The binder covers a largely helical, hydrophobic surface on an archaeal winged helix-turn-helix transcriptional regulator. That surface joins the target's N-terminal segment to a leucine-rich helix near its C-terminus, with a few charged side chains along the margins.

Target sequence: MKVEDFETAFERILGMRESSLKVLVYILVRGGRVTPKEIVDETGLSQNSVWKAVRRLEAAGVIRSVERGSYEANYGFILALLLLKLQRIAKVVGEGGVGQE

Starting binder, a 92-residue minibinder: MSIEKARKKYEKIIKELGGKDPEEGEIFVKFLIFFFKKFKDDFQQFLSESEEEIYEQFQRWQEEEDEEPPDEKEAKELIKYFRLILEIIEEQ

A model of the two together, with the target as the first chain:
């Protein structure tokens, strides 16, 4: 799976954009615990953009602080969000949602 | 509904997310299958929380101001579907 595939999926399914999208995808692809400094160094985003994204993602519950200054993705909740959006799209398109019948 | 029927319905809807580009639809299907297989234990752990705790977590998500988080009835239905989806992934 390429980084671009993750970005496309999260943008289309969850409506994520700009630095929040790039920061979350970096954490998901890199895996494990990351610091905002590593994200700045590896993505080239500004420090201000990275910290803003981290605060937004943490407030939304999609990442969590693990220790001082490190973060990890909340993979279970992210999966649940993806499925929530897919289920709502299914109701609009298919008038009954996935898993019925 | 059989697990095989549920999988086919999900694949169809995910492919329609690609809109007029069928290649994007296939990327979405592959992405979701990969993501679920890799993080199924994390998803199972999330589903082990109470329905109330799961409901409260959804209230925090506000990307794009898509405005109505699931109410208790929708959350209960979602948890039922989440468990079915987990079973489908484990059958693969």
């Amino acid at each position: 799976m390429k980084v671009e595939d993750f970005e496309t999926a999260f943008e289309r399914i969850l409506g994520m954009r700009e630095s929040s999208l790039k920061v979350l995808v970096y954490i998901l692809v890199r895996g494990g615990r990351v610091t905002p400094k590593e994200i700045v160094d590896e993505t080239g985003l500004s420090q201000n953009s990275v910290w803003k994204a981290v605060r937004r993602l943490e407030a939304a519950g999609v990442i969590r602080s693990v220790e001082r200054g490190s973060y990890e993705a909340n993979y279970g909740f992210i999966l649940a969000l993806l499925l929530l959006k897919l289920q709502r799209i299914a109701k609009v398109v298919g008038e009954g949602g996935v898993g019925q019948e | 509904m059989s697990i095989e029927k549920a999988r086919k319905k999900y694949e169809k809807i995910i492919k329609e997310l690609g809109g007029k580009d069928p290649e994007e639809g296939e990327i979405f299907v592959k992405f979701l299958i990969f993501f679920f297989k890799k993080f199924k234990d994390d998803f199972q752990q999330f589903l082990s929380e109470s329905e109330e705790e799961i409901y409260e977590q959804f209230q925090r998500w506000q990307e794009e101001e898509d405005e109505e988080p699931p109410d208790e009835k929708e959350a209960k239905e979602l948890i039922k579907y989440f468990r079915l989806i987990l079973e489908i992934i484990e059958e693969q």

All structures here are computed, as is every verdict on whether binding improves, declines or holds steady; nothing is measured. Each variant is built on the current lead and compared with it, beginning with the starting binder.

## Variant 1: I27F/F43I/W61F

I27F/F43I/W61F is predicted to bind worse than the starting binder. The new F27 adds contacts with target T8 and A9, and F61 adds target F77. However, where binder F43 spans target L79, A80 and L83, isoleucine reaches only L79. That shorter reach may outweigh the gains.

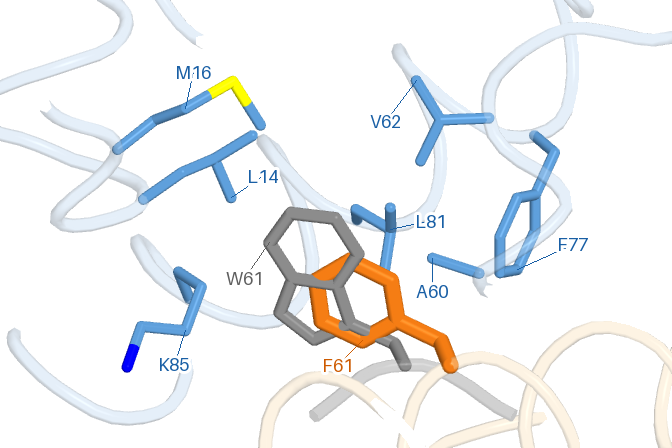
W61F near target A60, V62, F77 and L81, with the old side chain gray, the new one orange and target residues blue. The close-ups each come from a single predicted structure, whose polar contacts are dashed; a bond that most other predictions lack is treated as absent in the text.

## Variant 2: E24L/V29I/Q44R

E24L/V29I/Q44R ranks higher and becomes the current lead. In the binder's second helix, position 24 trades a salt bridge with target R12 for nonpolar contact with the same residue, whose long aliphatic stem can accommodate leucine. Positions 29 and 44 make no lasting target contact before or after, though they could contribute indirectly.

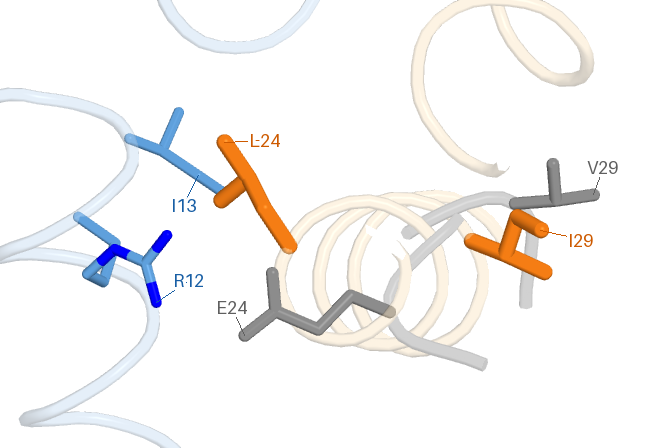
E24L and V29I with target R12 and I13, the old binder superimposed on the new pose.

## Variant 3: D21N/F43Y/Y81I

A much weaker binder is expected from D21N/F43Y/Y81I. In the lead, loop residue D21 pairs with target R12, a salt bridge that neutral asparagine cannot make. Binder Y43 keeps L79 but loses target A80 and L83, perhaps because its hydroxyl suits this nonpolar patch poorly. Position 81 stays marginal to the interface.

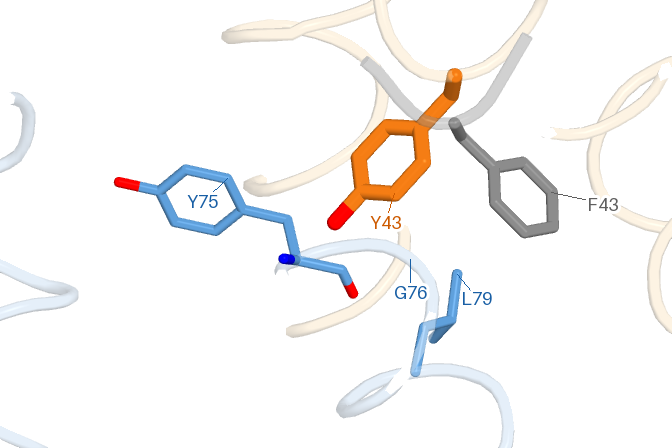
F43Y beside target Y75, G76 and L79, with the old binder overlaid on the new pose.

## Variant 4: F31L/F39Y

F31L/F39Y ranks far lower. Binder F31 rests against target M1, D5, F6, A9 and F10, whereas leucine meets only L82 as the binder adopts a different pose. Position 39 contacts target Y75 with either ring. The broad face of F31 plausibly helps hold the original orientation.

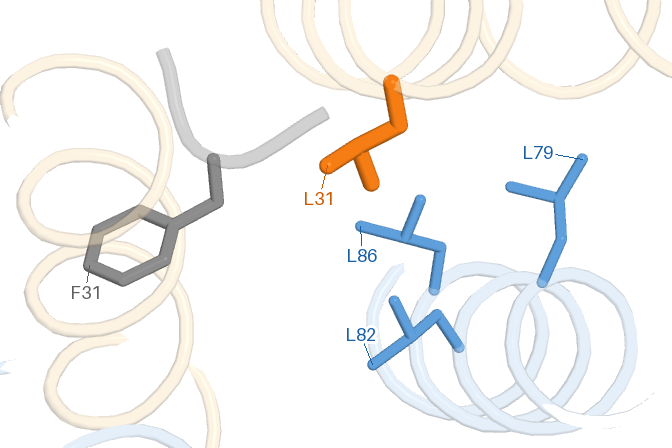
F31L with target L79, L82 and L86, the old binder superimposed on the new pose.

## Variant 5: F36R/E67P

Predicted binding is much worse with F36R/E67P. Binder F36 lies against target L79 and L83, while E67, in a loop, forms a salt bridge with target K85. Neither replacement keeps a steady contact. Arginine is a poor chemical match for leucines and proline has no charge to offer, so either could be responsible.

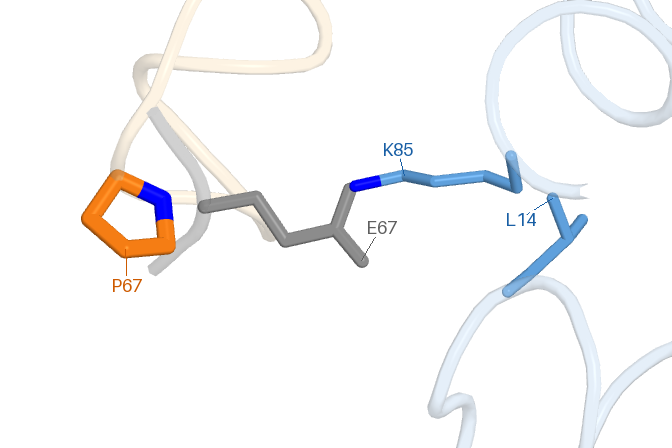
E67P with target L14 and K85.

## Variant 6: Q57R/E67R

Q57R/E67R also falls far below the current lead in the ranking. Position 57, in the binder's third helix, still touches target F77. Reversing the charge at 67 removes the salt bridge to target K85 and may introduce repulsion. Farther away, binder F35 loses target F10 and L82.

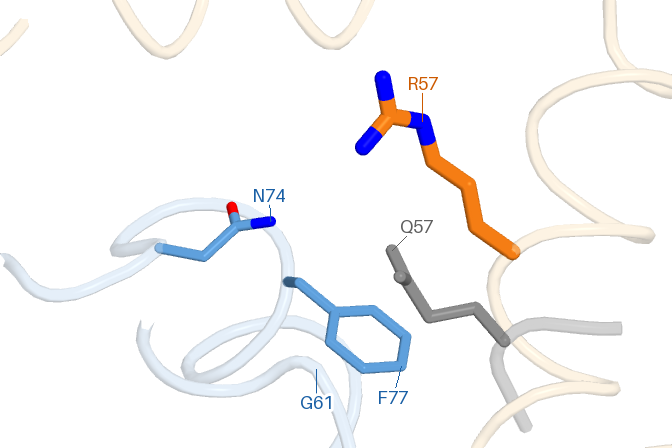
Q57R near target G61, N74 and F77.

## Variant 7: F39Y/F43I/Q57R

F39Y/F43I/Q57R is expected to be a weaker binder. Y39 stays against target Y75 and adds a hydrogen bond to the backbone of target L28, while R57 retains target F77. Isoleucine at 43 again gives up target A80 and L83, a loss that the extra hydrogen bond may be unable to repay.

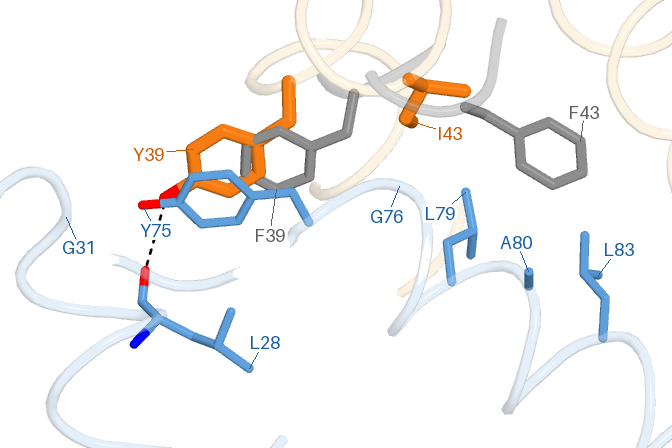
F43I and F39Y among target L28, Y75, L79, A80 and L83.

## Variant 8: I14L/F34Y

I14L/F34Y is predicted to bind better and takes over as the current lead. Both substitutions keep their partners: target L86 for position 14 in the first helix, and target M1 and F6 for position 34. Elsewhere, binder E67 gains a salt bridge with target R88. A subtly better fit is possible, but the contacts do not single out a cause.

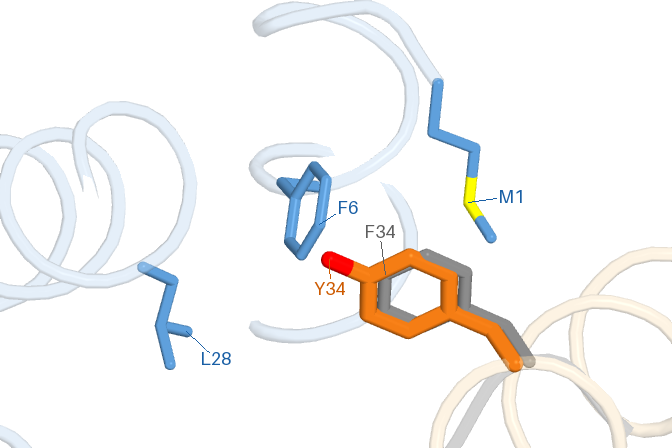
F34Y beside target M1, F6 and L28.

## Variant 9: E16I/D42P

E16I/D42P ranks much lower. Isoleucine brings position 16 into contact with target A90 and V93, and position 42 still meets target Y75. Yet binder Y10 and L14 both lose target L86. Proline lacks a backbone amide hydrogen and may disturb the second helix, although its effect is not isolated.

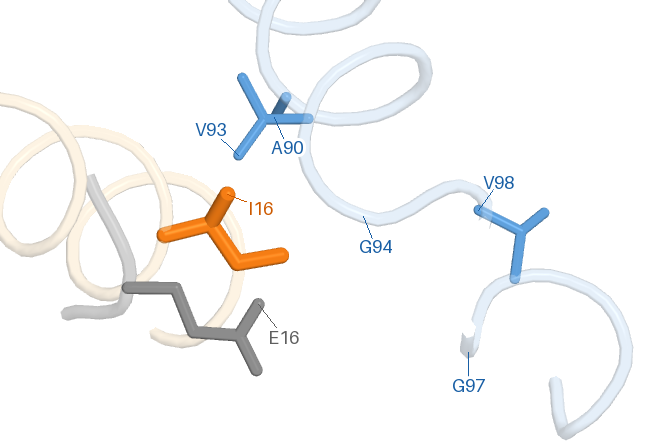
E16I near target A90 and V93.

## Variant 10: Y34F/F35L/L78S

With Y34F/F35L/L78S, the binder is expected to be far weaker. Binder F35 reaches target F10, I78, L79 and L82, but leucine retains only L79, and neighboring F34 loses target M1 and F6. In the fourth helix, S78 replaces nonpolar contacts with target L84 and Q87 by a hydrogen bond to Q87. Lost packing around positions 34 and 35 seems the likeliest explanation.

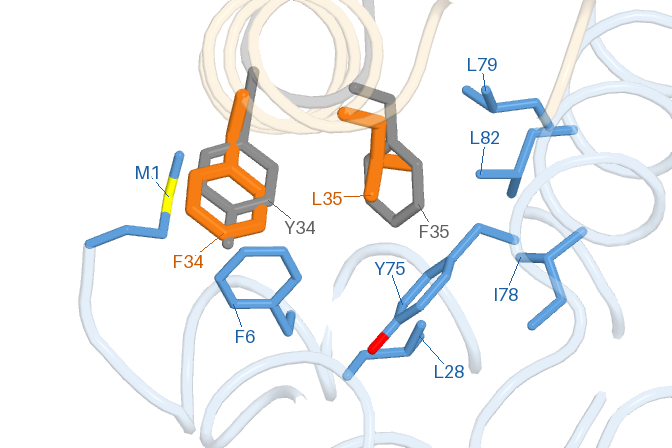
F35L and Y34F with target M1, F6, I78, L79 and L82.

## Variant 11: E63I/E65F/L78I

E63I/E65F/L78I ranks far lower, and its complex cannot be modelled with confidence. In the lead, binder E63 only grazes target L14, G15 and M16, E65 has no lasting partner, and L78 contacts target L84 and Q87. Making two exposed loop positions hydrophobic may be unfavorable, but there are no reliable new contacts to interpret.

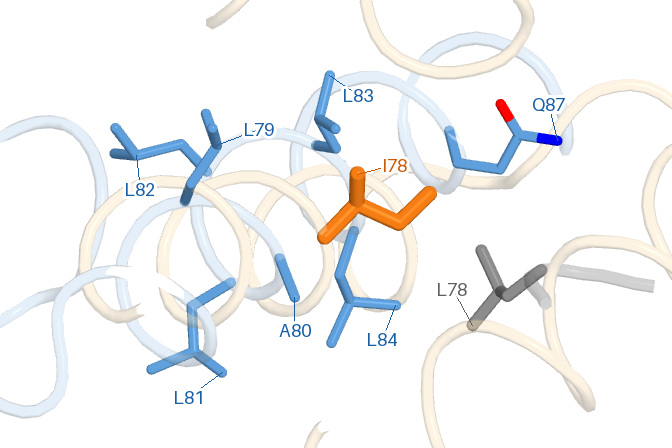
L78I near target L83, L84 and Q87, with the variant placed on the earlier design's pose.

## Variant 12: K20S/F31D

K20S/F31D is predicted to bind much worse. Position 20 has no steady partner either way. Aspartate at 31 keeps target M1 and F6 but loses D5, A9 and F10, and binder D21 loses its salt bridge to target R12. A small acid probably fits badly in a mostly nonpolar site bordered by another aspartate.

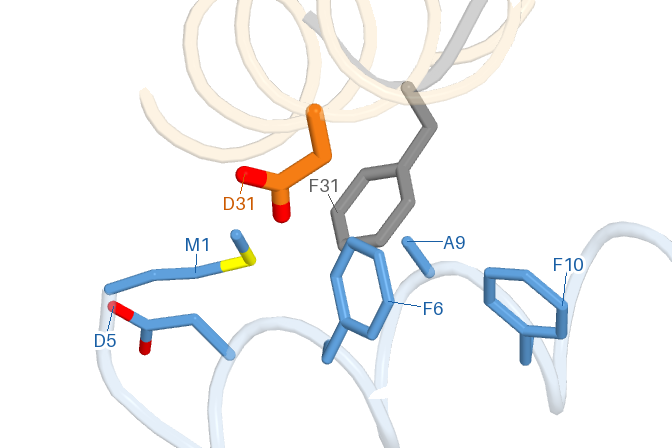
F31D among target M1, D5, F6, A9 and F10.

## Variant 13: L24Y/F35I/L78W

The ranking drops sharply for L24Y/F35I/L78W. The larger Y24 adds target T8, and W78 adds target R88. Meanwhile I35 touches target F6 and L79 but misses F10, I78 and L82. Extra bulk at the edges apparently cannot compensate for a poorly filled center.

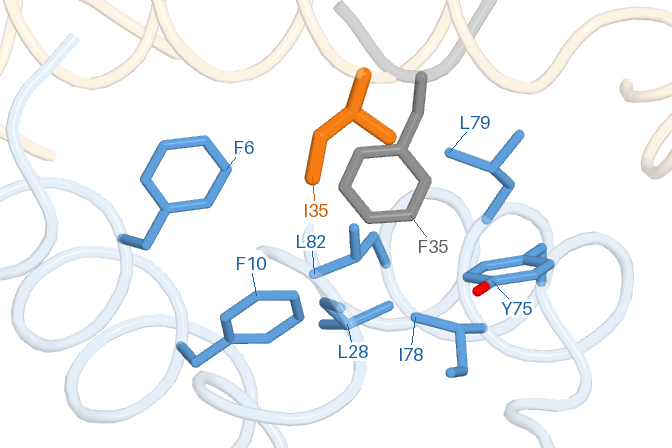
F35I with target F6, F10, I78, L79 and L82.

## Variant 14: F28Q/F35L/F82L

F28Q/F35L/F82L is expected to be a much weaker binder, with no trustworthy placement on the target. Three rings disappear together: F28 from target I13, K85 and L86; F35 from its hydrophobic pocket; and F82 from target A80 and L83. The combined loss of nonpolar surface is a plausible cause, though the individual costs are unknown.

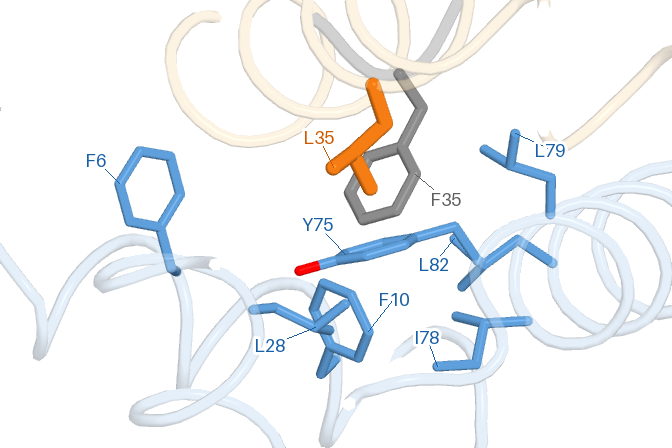
F35L near target F10, I78, L79 and L82.

## Variant 15: F43Y/E68L

Predictions place F43Y/E68L far below the current lead. Loop position 68 keeps its hydrogen bond to target R88, which uses the binder's backbone and so survives the substitution. Y43 once more loses target A80 and L83. This repeat casts suspicion on the hydroxyl, although removing an acid near the target's arginine could also matter.

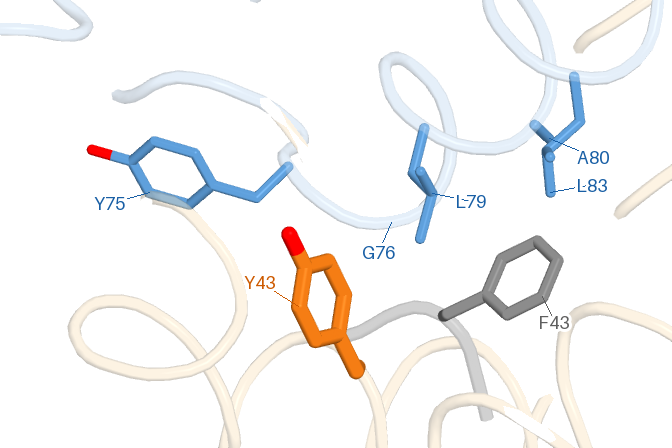
F43Y beside target L79, A80 and L83.

## Variant 16: I13N/F58L/L78S

I13N/F58L/L78S is predicted to bind better and becomes the current lead. N13 keeps target L86 and A90 but loses G96. L58 retains target F77 while releasing A80, L81 and L84, and S78 only brushes target L84 and Q87. Elsewhere, binder K9 gains a hydrogen bond to target Q87, and K20 reaches target V93. Smaller side chains may let the first helix settle differently, but no single substitution can be credited. L78S, also present in variant 10, is evidently tolerated in this combination.

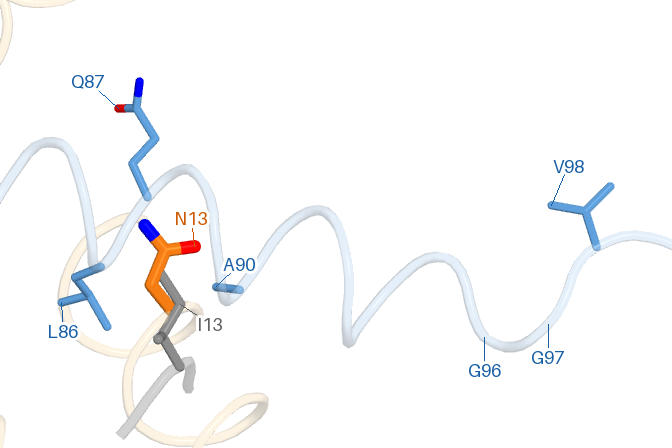
I13N near target L86, Q87, A90 and G96.

## What the target wants

The best design overall is variant 16, carrying I13N/I14L/E24L/V29I/F34Y/Q44R/F58L/L78S. It ranks far above the starting binder, and its interface is confidently predicted.

Final binder: MSIEKARKKYEKNLKELGGKDPELGEIFIKFLIYFFKKFKDDFRQFLSESEEEIYEQLQRWQEEEDEEPPDEKEAKESIKYFRLILEIIEEQ

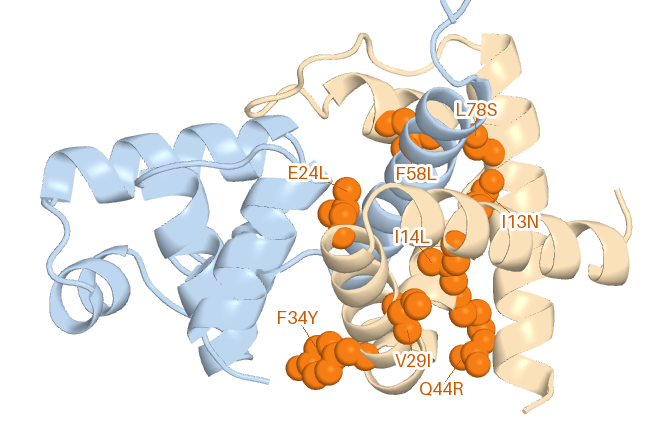
The whole final complex, with the target pale blue, the binder pale orange and side chains that differ from the start shown as orange spheres.

The predictions favor an aromatic face on the binder's second helix. F31 covers the target's N-terminal segment, F35 fills the pocket of target F10, I78, L79 and L82, and F43 spans target L79, A80 and L83. Every variant altering one of these three ranks lower, though always with accompanying substitutions. Binder F28, Y34, F36, F46, W61 and F82 extend this nonpolar surface.

At the margins, the predictions favor keeping the acids D21 and E67, which pair with target R12 and K85 in earlier leads, although only D21 retains its bridge in the final model. Leucine suits binder positions 14 and 24, and positions 13, 58 and 78 accept smaller or more polar side chains together.

The changes to avoid, on these predictions, are shrinking the central rings, adding a hydroxyl at binder position 43, placing charges against hydrophobic patches, and pursuing peripheral contacts at the expense of the core.